Antibody changes against the flagellar protein FlbD

The target is the flagellar protein FlbD from Acidobacteriota, possibly a single domain of it: MIELTRLNGHALYINADLIKYIEAAPDTMITLVTNEKTVVRESCQQVLELAHQYKVNLLRATWPTAADALTAKFAHNIEETSR

The starting antibody Fv, numbered sequentially along each chain, is: VH: QVQLTESGPGLVAPSQSLSITCTVSGFSLTDSSVHWVRQPPGKGLEWLVVIDLHDEEAYNSALKSRLSISKDNSKSQVFLKMNSLQTDDTAMYYCARGNPMDYWGQGTTLTVSS VL: DIELTQSPATLSVTPGDSVSLSCRASQSVEINLHWYQQKSHESPRLLIKYASELESGIPSRFSGSGSGTDFTLSINSVETEDFGMYFCQQDRSGSETFGGGTKLEIK

Here is the predicted structure of the unmutated complex.
């Protein structure tokens, strides 16, 4: 989820994975895959950066520290060999 | 060509209501928001209200109780209403497109005088 | 409401000078700060959007910078057509506001 701002200043949380289009015409308009549209106070570039950071943060949460990565790799190898 | 044109009564007595129309061309009200902004003679700009493509509205917090906005997409018109006019509501009234406001009308003057 | 304070109120310059106009917000508006020019008896004209993006058709001698609470409009080598009023505007909050303006005038 990314946090955006409605014209009235209230928070709006959007599932970044459901964004179809982001347009400036001249309002920043987000079209979801459902074809629902909403206007936000953020610029197109701000929305792009928030969506990018959402994906980066999600992937980092699945990629542990070097020690944790080695432990996970070891556990994976044990599972494969026990089959 | 994007154009916005304001039209209003020009002169209104105190305590009356203002009704101003913004007629737009070159874009659709289903694609862009429209704002109202005023400018008292010799003074700065004061933002009043916006309506977006989905009829969501946001108001100047100090004036919210006296303002309303509506639109008719099929007529390409946006309407500003302001109640309980006072002499300090005398100003040039502009409508403008979008966030930020990239196209402005020429403005219409409202004088509030007895 | 977010108050925008513009300084100086008046700036007197000779054509060819480079100038900077300040806009300060009472609380963070992130990059939701836009700059407008208004010449005498004309409607405002958008110059800069989102603190630093030059609007299409605006000369490159105009530039904007800043984020949060402190913003600057810069004009590199002022031309005679640049004299007039300059306003900053925030649209971060649900109640948008303008600064009081800076008058750019010939010395």
């Amino acid at each position: 989820m990314i946090e955006l701002t409605r014209l009235n200043g209230h928070a709006l949380y959007i599932n970044a994975d459901l964004i179809k289009y982001i347009e400036a015409a001249p309002d920043t308009m987000i079209t979801l895959v459902t074809n629902e549209k909403t206007v936000v106070r953020e610029s197109c570039q701000q929305v792009l950066e928030l969506a990018h950071q959402y994906k980066v943060n999600l992937l980092r949460a699945t990629w542990p520290t070097a020690a944790d990565a080695l432990t996970a790799k070891f556990a994976h190898n044990i599972e494969e060999t026990s089959r | 060509q994007v154009q916005l044109t304001e039209s209003g009564p020009g002169l209104v007595a105190p305590s009356q209501s203002l009704s101003i129309t913004c007629t737009v061309s070159g874009f659709s009200l289903t694609d862009s928001s429209v704002h109202w902004v005023r400018q008292p003679p010799g003074k700065g700009l004061e933002w009043l209200v916006v309506i977006d493509l989905h009829d969501e509205e946001a108001y100047n917090s100090a004036l919210k109780s006296r303002l309303s906005i509506s639109k008719d997409n099929s007529k390409s018109q946006v309407f500003l209403k302001m109640n309980s006019l006072q002499t300090d509501d005398t100003a040039m009234y502009y409508c403008a497109r979008g966030n930020p406001m990239d196209y402005w009308g020429q403005g219409t003057t409202l004088t509030v005088s007895s | 409401d977010i108050e925008l304070t513009q300084s100086p109120a008046t700036l007197s310059v000779t054509p060819g000078d480079s100038v900077s106009l300040s806009c300060r917000a009472s609380q963070s508006v992130e990059i939701n700060l836009h700059w407008y020019q208004q010449k005498s008896h004309e409607s405002p004209r958008l110059l800069i959007k989102y603190a630093s993006e030059l609007e299409s058709g605006i000369p490159s001698r105009f530039s904007g910078s800043g984020s949060g609470t402190d913003f600057t409009l810069s004009i590199n080598s002022v031309e005679t057509e640049d004299f007039g009023m300059y306003f900053c505007q925030q649209d971060r909050s649900g109640s948008e506001t303008f600064g009081g303006g800076t008058k750019l005038e010939i010395k």

Every structure and effect described here comes from computational prediction, not from measurement.

The first design makes the light-chain change D91N in CDR-L3, and predicted affinity is essentially unchanged. Aspartate and asparagine both hydrogen bond to the target's R41 through their backbone, which may be why the negative charge is dispensable. The starting antibody remains the current lead.

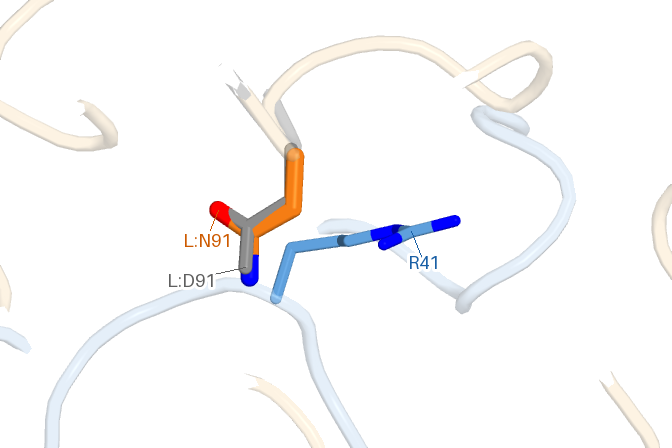
Light-chain D91N beside the target's R41, with the old side chain gray, the new one orange and target residues blue. Throughout, dashed lines are the polar contacts of just the one model drawn; some don't hold up in repeat predictions, and the text doesn't count them.

Heavy-chain A58Q, in CDR-H2, is expected to hurt. Alanine rests against the target's N8, and glutamine adds a hydrogen bond to that residue's backbone. However, heavy-chain V50 and D52 lose contact with the target's L7, while heavy-chain N99 picks up L7 and loses its bond to the target's D27. The longer side chain may disturb the local fit, and it is not kept.

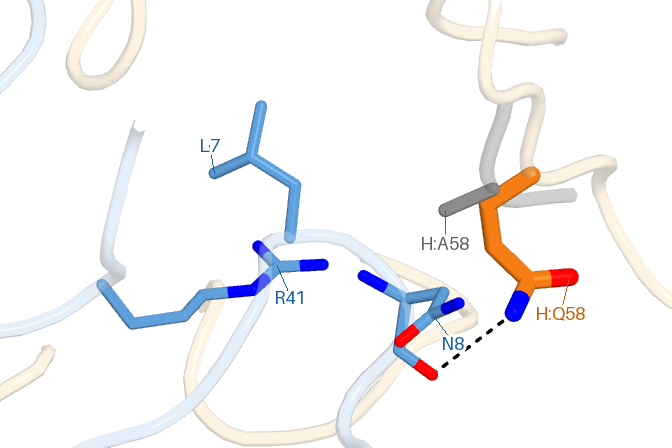
Heavy-chain A58Q with the target's L7, N8 and R41.

With heavy-chain N99W and light-chain R92T together, predicted affinity decreases sharply. N99, in CDR-H3, had hydrogen bonded to the target's D27, while R92, in CDR-L3, had bonded to its T5 and formed a salt bridge with its E42. The new complex cannot be placed reliably, so there are no new contacts to interpret. Tryptophan's bulk or the loss of arginine could be responsible, and both changes are dropped.

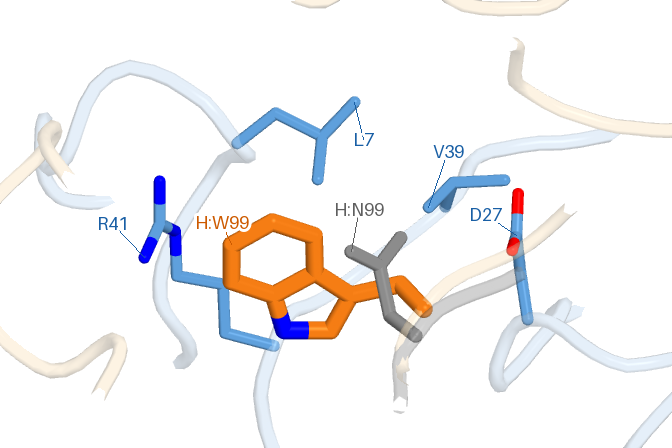
Heavy-chain N99W with the target's L7, D27, V39 and R41.

Pairing heavy-chain S32A with light-chain E96M is computed to be favorable. In CDR-H1, serine's hydrogen bond to the backbone of the target's A25 gives way to alanine lying against the target's P26, a natural nonpolar partner. In CDR-L3, glutamate's salt bridge to the target's R41 is replaced by faint methionine contacts with R41 and L7. Light-chain N32 and Y50 also gain hydrogen bonds, to the target's Q46 and R41 backbone respectively. Burying polar groups costs them their water, so nonpolar replacements may suit these spots, though neither change can be credited alone. This becomes the current lead.

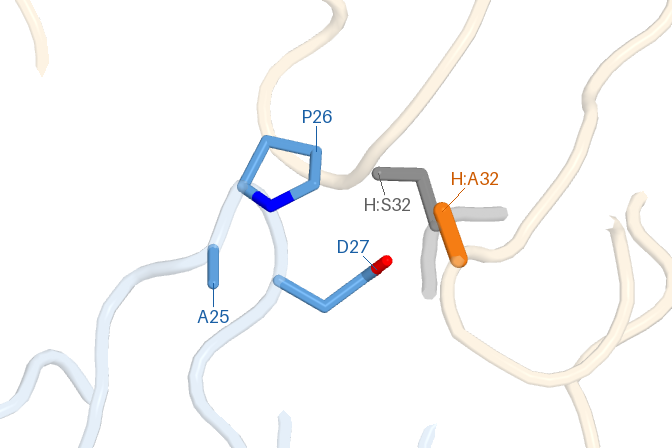
Heavy-chain S32A with the target's A25, P26 and D27.

Heavy-chain S33M, one position along CDR-H1, is expected to hurt badly. Serine hydrogen bonds to the target's D27 through both its backbone and its hydroxyl, whereas the methionine design yields no trustworthy binding arrangement. A small hydrogen bond donor suits an aspartate, and methionine probably both removes that bond and crowds the site. Serine stays.

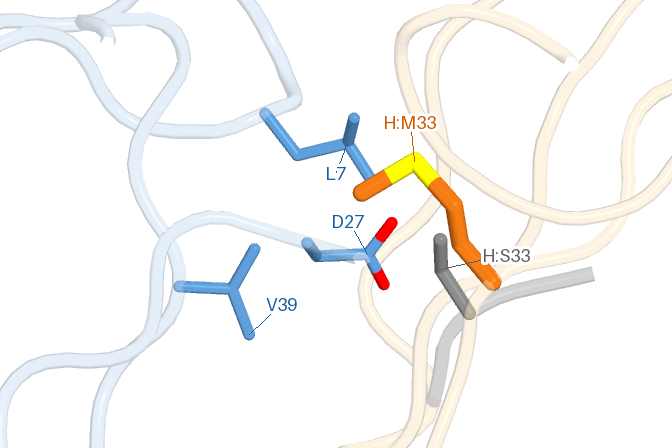
Heavy-chain S33M with the target's L7, D27 and V39.

Predicted affinity decreases with light-chain R92G and G94D, both in CDR-L3. Glycine at 92 gives up arginine's bonds to the target's T5 and E42 and only grazes its R41. Aspartate at 94 makes the same backbone bond to R41 that glycine did, without adding a salt bridge. The lost arginine contacts or altered loop flexibility might explain the result, but the pair cannot be separated, and neither is kept.

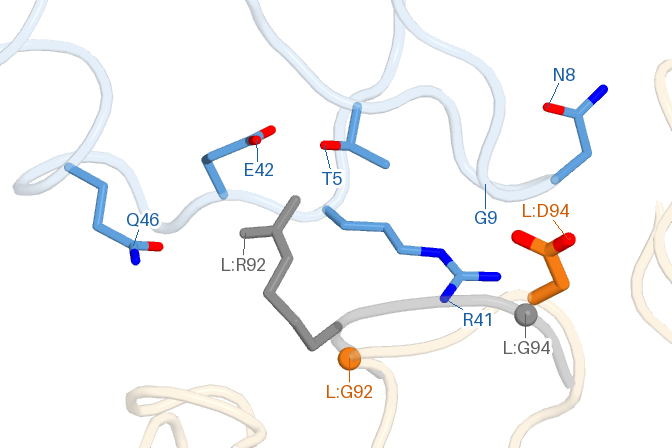
Light-chain R92G and G94D with the target's T5, N8, G9, R41, E42 and Q46.

Light-chain S93K is computed to be neutral. Serine and lysine alike only brush the target's R41, suggesting that this CDR-L3 side chain has little role at the interface. The current lead stands.

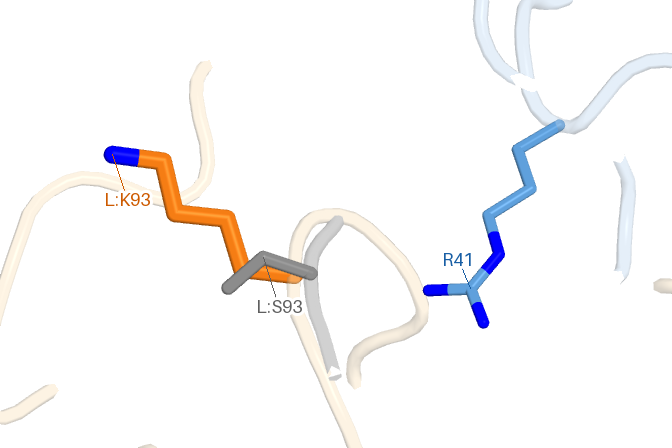
Light-chain S93K with the target's R41.

For heavy-chain H54N in CDR-H2, predicted affinity increases. Histidine hydrogen bonds to the backbone of the target's K37 and also presses against that residue, while asparagine keeps only the bond. The contacts alone do not explain the gain, though a compact amide may reach this strand more comfortably than a ring. N54 joins the current lead.

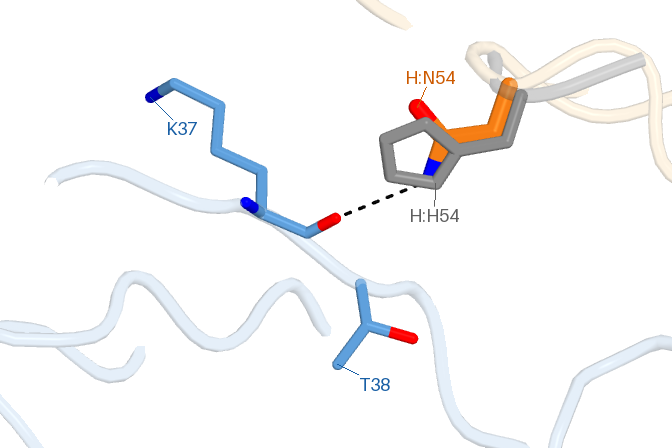
Heavy-chain H54N with the target's K37 and T38.

Heavy-chain R97F, at the base of CDR-H3, is computed to be strongly unfavorable. Both side chains lie against the target's P26, and heavy-chain F27 now touches that proline too. Aromatic rings often pair well with proline, and nothing in these contacts accounts for the drop. Arginine may help shape the loop, and it is retained.

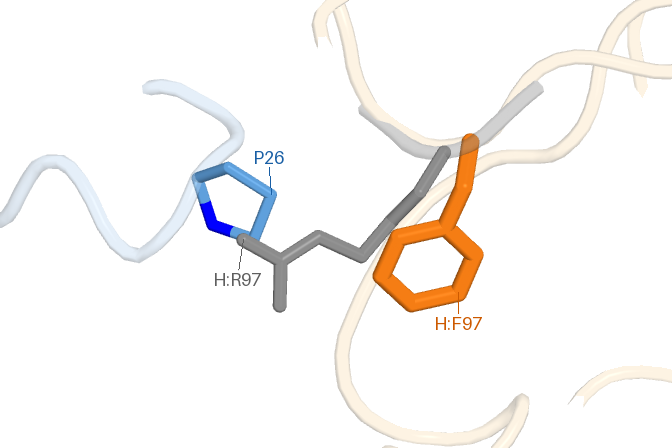
Heavy-chain R97F with the target's P26.

The combination of heavy-chain L53I and A58G, both in CDR-H2, is expected to help. Leucine touched the target's V39, and isoleucine reaches both V39 and M29, covering more of this hydrophobic strand surface. Glycine at 58 withdraws to a marginal contact with the target's N8. Better packing, relief of crowding or both could be at work. The two changes go into the current lead.

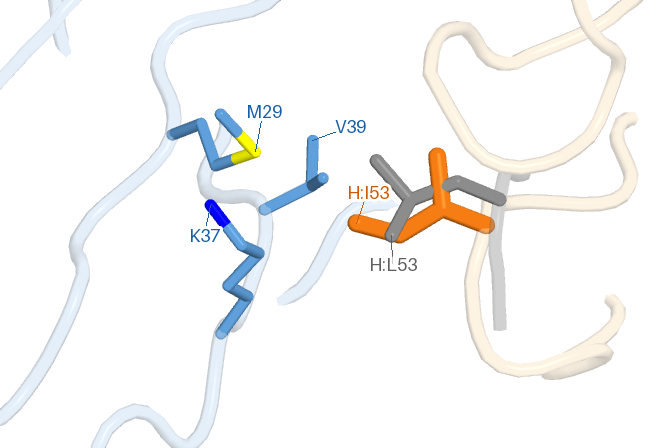
Heavy-chain L53I with the target's M29, K37 and V39.

Heavy-chain V50I leaves predicted affinity about where it was. Either side chain sits against the target's L7, so this CDR-H2 position seems to tolerate an extra carbon. Heavy-chain D52 gains contact with the target's V39 while I53 loses its M29, possibly an even trade. Valine stays.

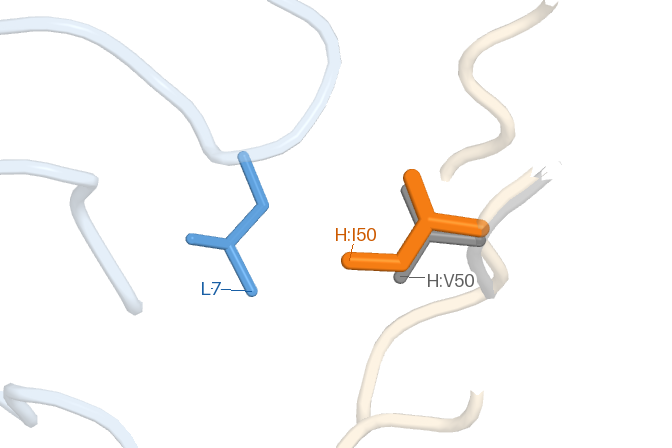
Heavy-chain V50I with the target's L7.

Light-chain E30H, in CDR-L1, is expected to make little difference. Glutamate hardly reaches the target's helical Q46, whereas histidine hydrogen bonds to it, but light-chain R92 loses its bonds to the target's T5 and E42. These effects may cancel, or none of the bonds may be worth much. The change is set aside.

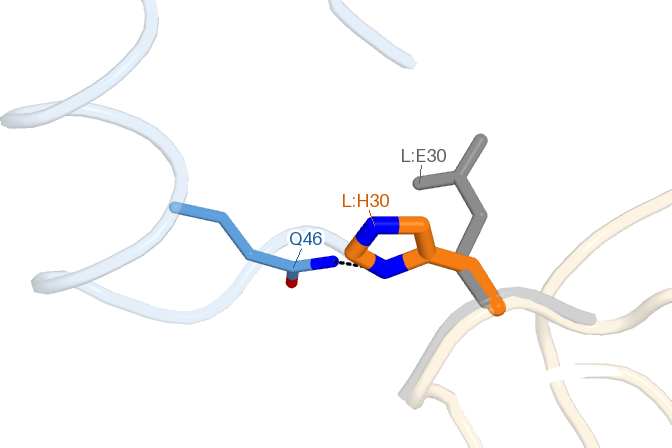
Light-chain E30H with the target's Q46.

Light-chain E30Q with D91S is likewise computed to be neutral. Glutamine gains a hydrogen bond to the target's Q46, and serine keeps the backbone bond to the target's R41 while losing aspartate's packing against it. Together with D91N, this suggests that position 91 works mainly through its backbone. Neither change is carried forward.

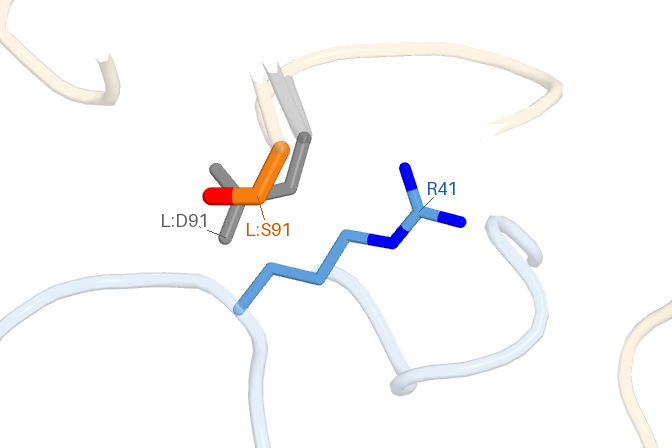
Light-chain D91S with the target's R41.

Predicted affinity decreases with heavy-chain G58E. Glutamate lies against the target's N8, which glycine only skimmed, and heavy-chain D52 regains contact with the target's L7. As with glutamine earlier, more contact comes with a poorer result, suggesting limited room beside this target loop. Glycine stays.

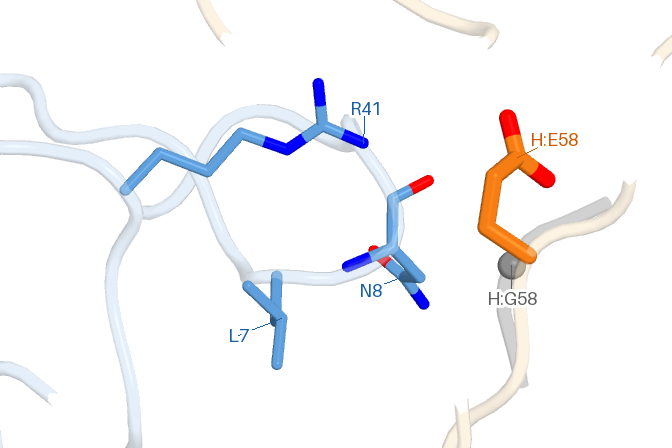
Heavy-chain G58E with the target's L7, N8 and R41.

Heavy-chain G58D plus light-chain E30D is computed to be unfavorable. Where the old residues made only slight contact, D58 meets the target's N8 and forms a salt bridge with its R41, and D30 hydrogen bonds to its Q46. Light-chain R92 loses its bond to the target's T5. The other results at these positions make 58 the likelier cause, although this design does not isolate it. Both changes are dropped.

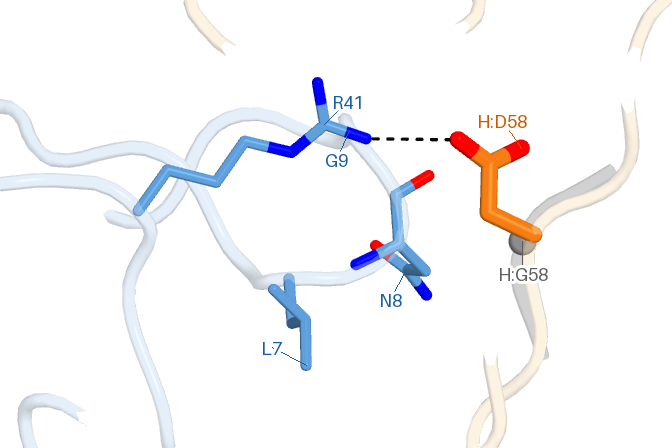
Heavy-chain G58D with the target's L7, N8, G9 and R41.

Heavy-chain E56N with light-chain Y50D has no appreciable effect on predicted affinity. In CDR-H2, asparagine gives up glutamate's salt bridge to the target's R6. In CDR-L2, tyrosine had bonded to the target's R41 backbone and covered its E42 and S43, while aspartate scarcely reaches S43. New hydrogen bonds from heavy-chain E57 to the target's N8 and from light-chain E30 to its Q46 may compensate. The current lead is unchanged.

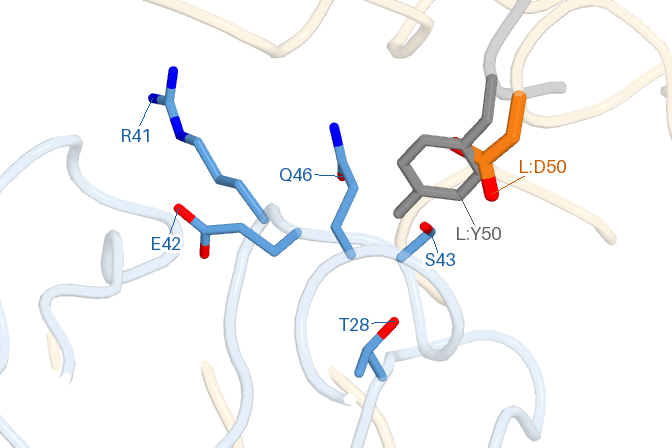
Light-chain Y50D with the target's T28, R41, E42, S43 and Q46.

The best design overall carries heavy-chain S32A, L53I, H54N and A58G with light-chain E96M. Its predicted affinity is far higher than that of the starting antibody, and its interface is modelled with confidence.

Its sequence is: VH: QVQLTESGPGLVAPSQSLSITCTVSGFSLTDASVHWVRQPPGKGLEWLVVIDINDEEGYNSALKSRLSISKDNSKSQVFLKMNSLQTDDTAMYYCARGNPMDYWGQGTTLTVSS VL: DIELTQSPATLSVTPGDSVSLSCRASQSVEINLHWYQQKSHESPRLLIKYASELESGIPSRFSGSGSGTDFTLSINSVETEDFGMYFCQQDRSGSMTFGGGTKLEIK

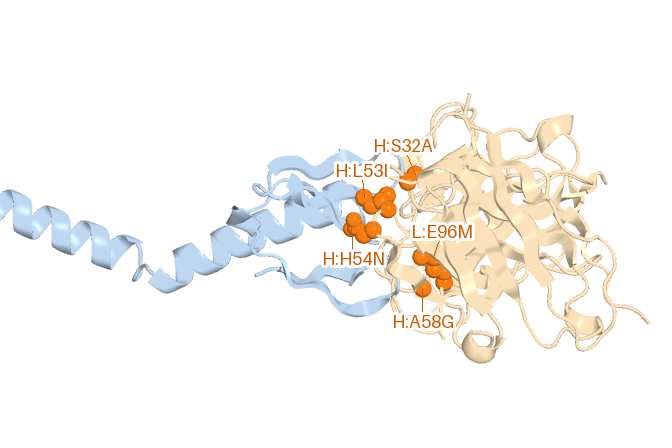
The final complex, with the target pale blue, the antibody pale orange and side chains that differ from the start as orange spheres.

The predictions favor a binder that grips the target's P26 and D27 loop with a small hydrogen bond donor at heavy-chain 33, arginine at 97 and, less certainly, alanine at 32 and asparagine at 99. They favor nonpolar side chains against the target's L7, M29 and V39, supplied by heavy-chain V50 and I53 and light-chain M96, and a compact amide at heavy-chain 54 for the target's K37 backbone. The target's R41 is held largely by hydrogen bonds involving backbone atoms, from light-chain 32, 50, 91 and 94, and light-chain R92 is reasonable to keep opposite its E42.

Light-chain 30, 91 and 93 appear tolerant of substitution. The predictions argue against methionine at heavy-chain 33, phenylalanine at 97 and side chains larger than alanine at 58. An added hydrogen bond or salt bridge is not enough to raise predicted affinity here, and a close fit with modest side chains appears to count for more.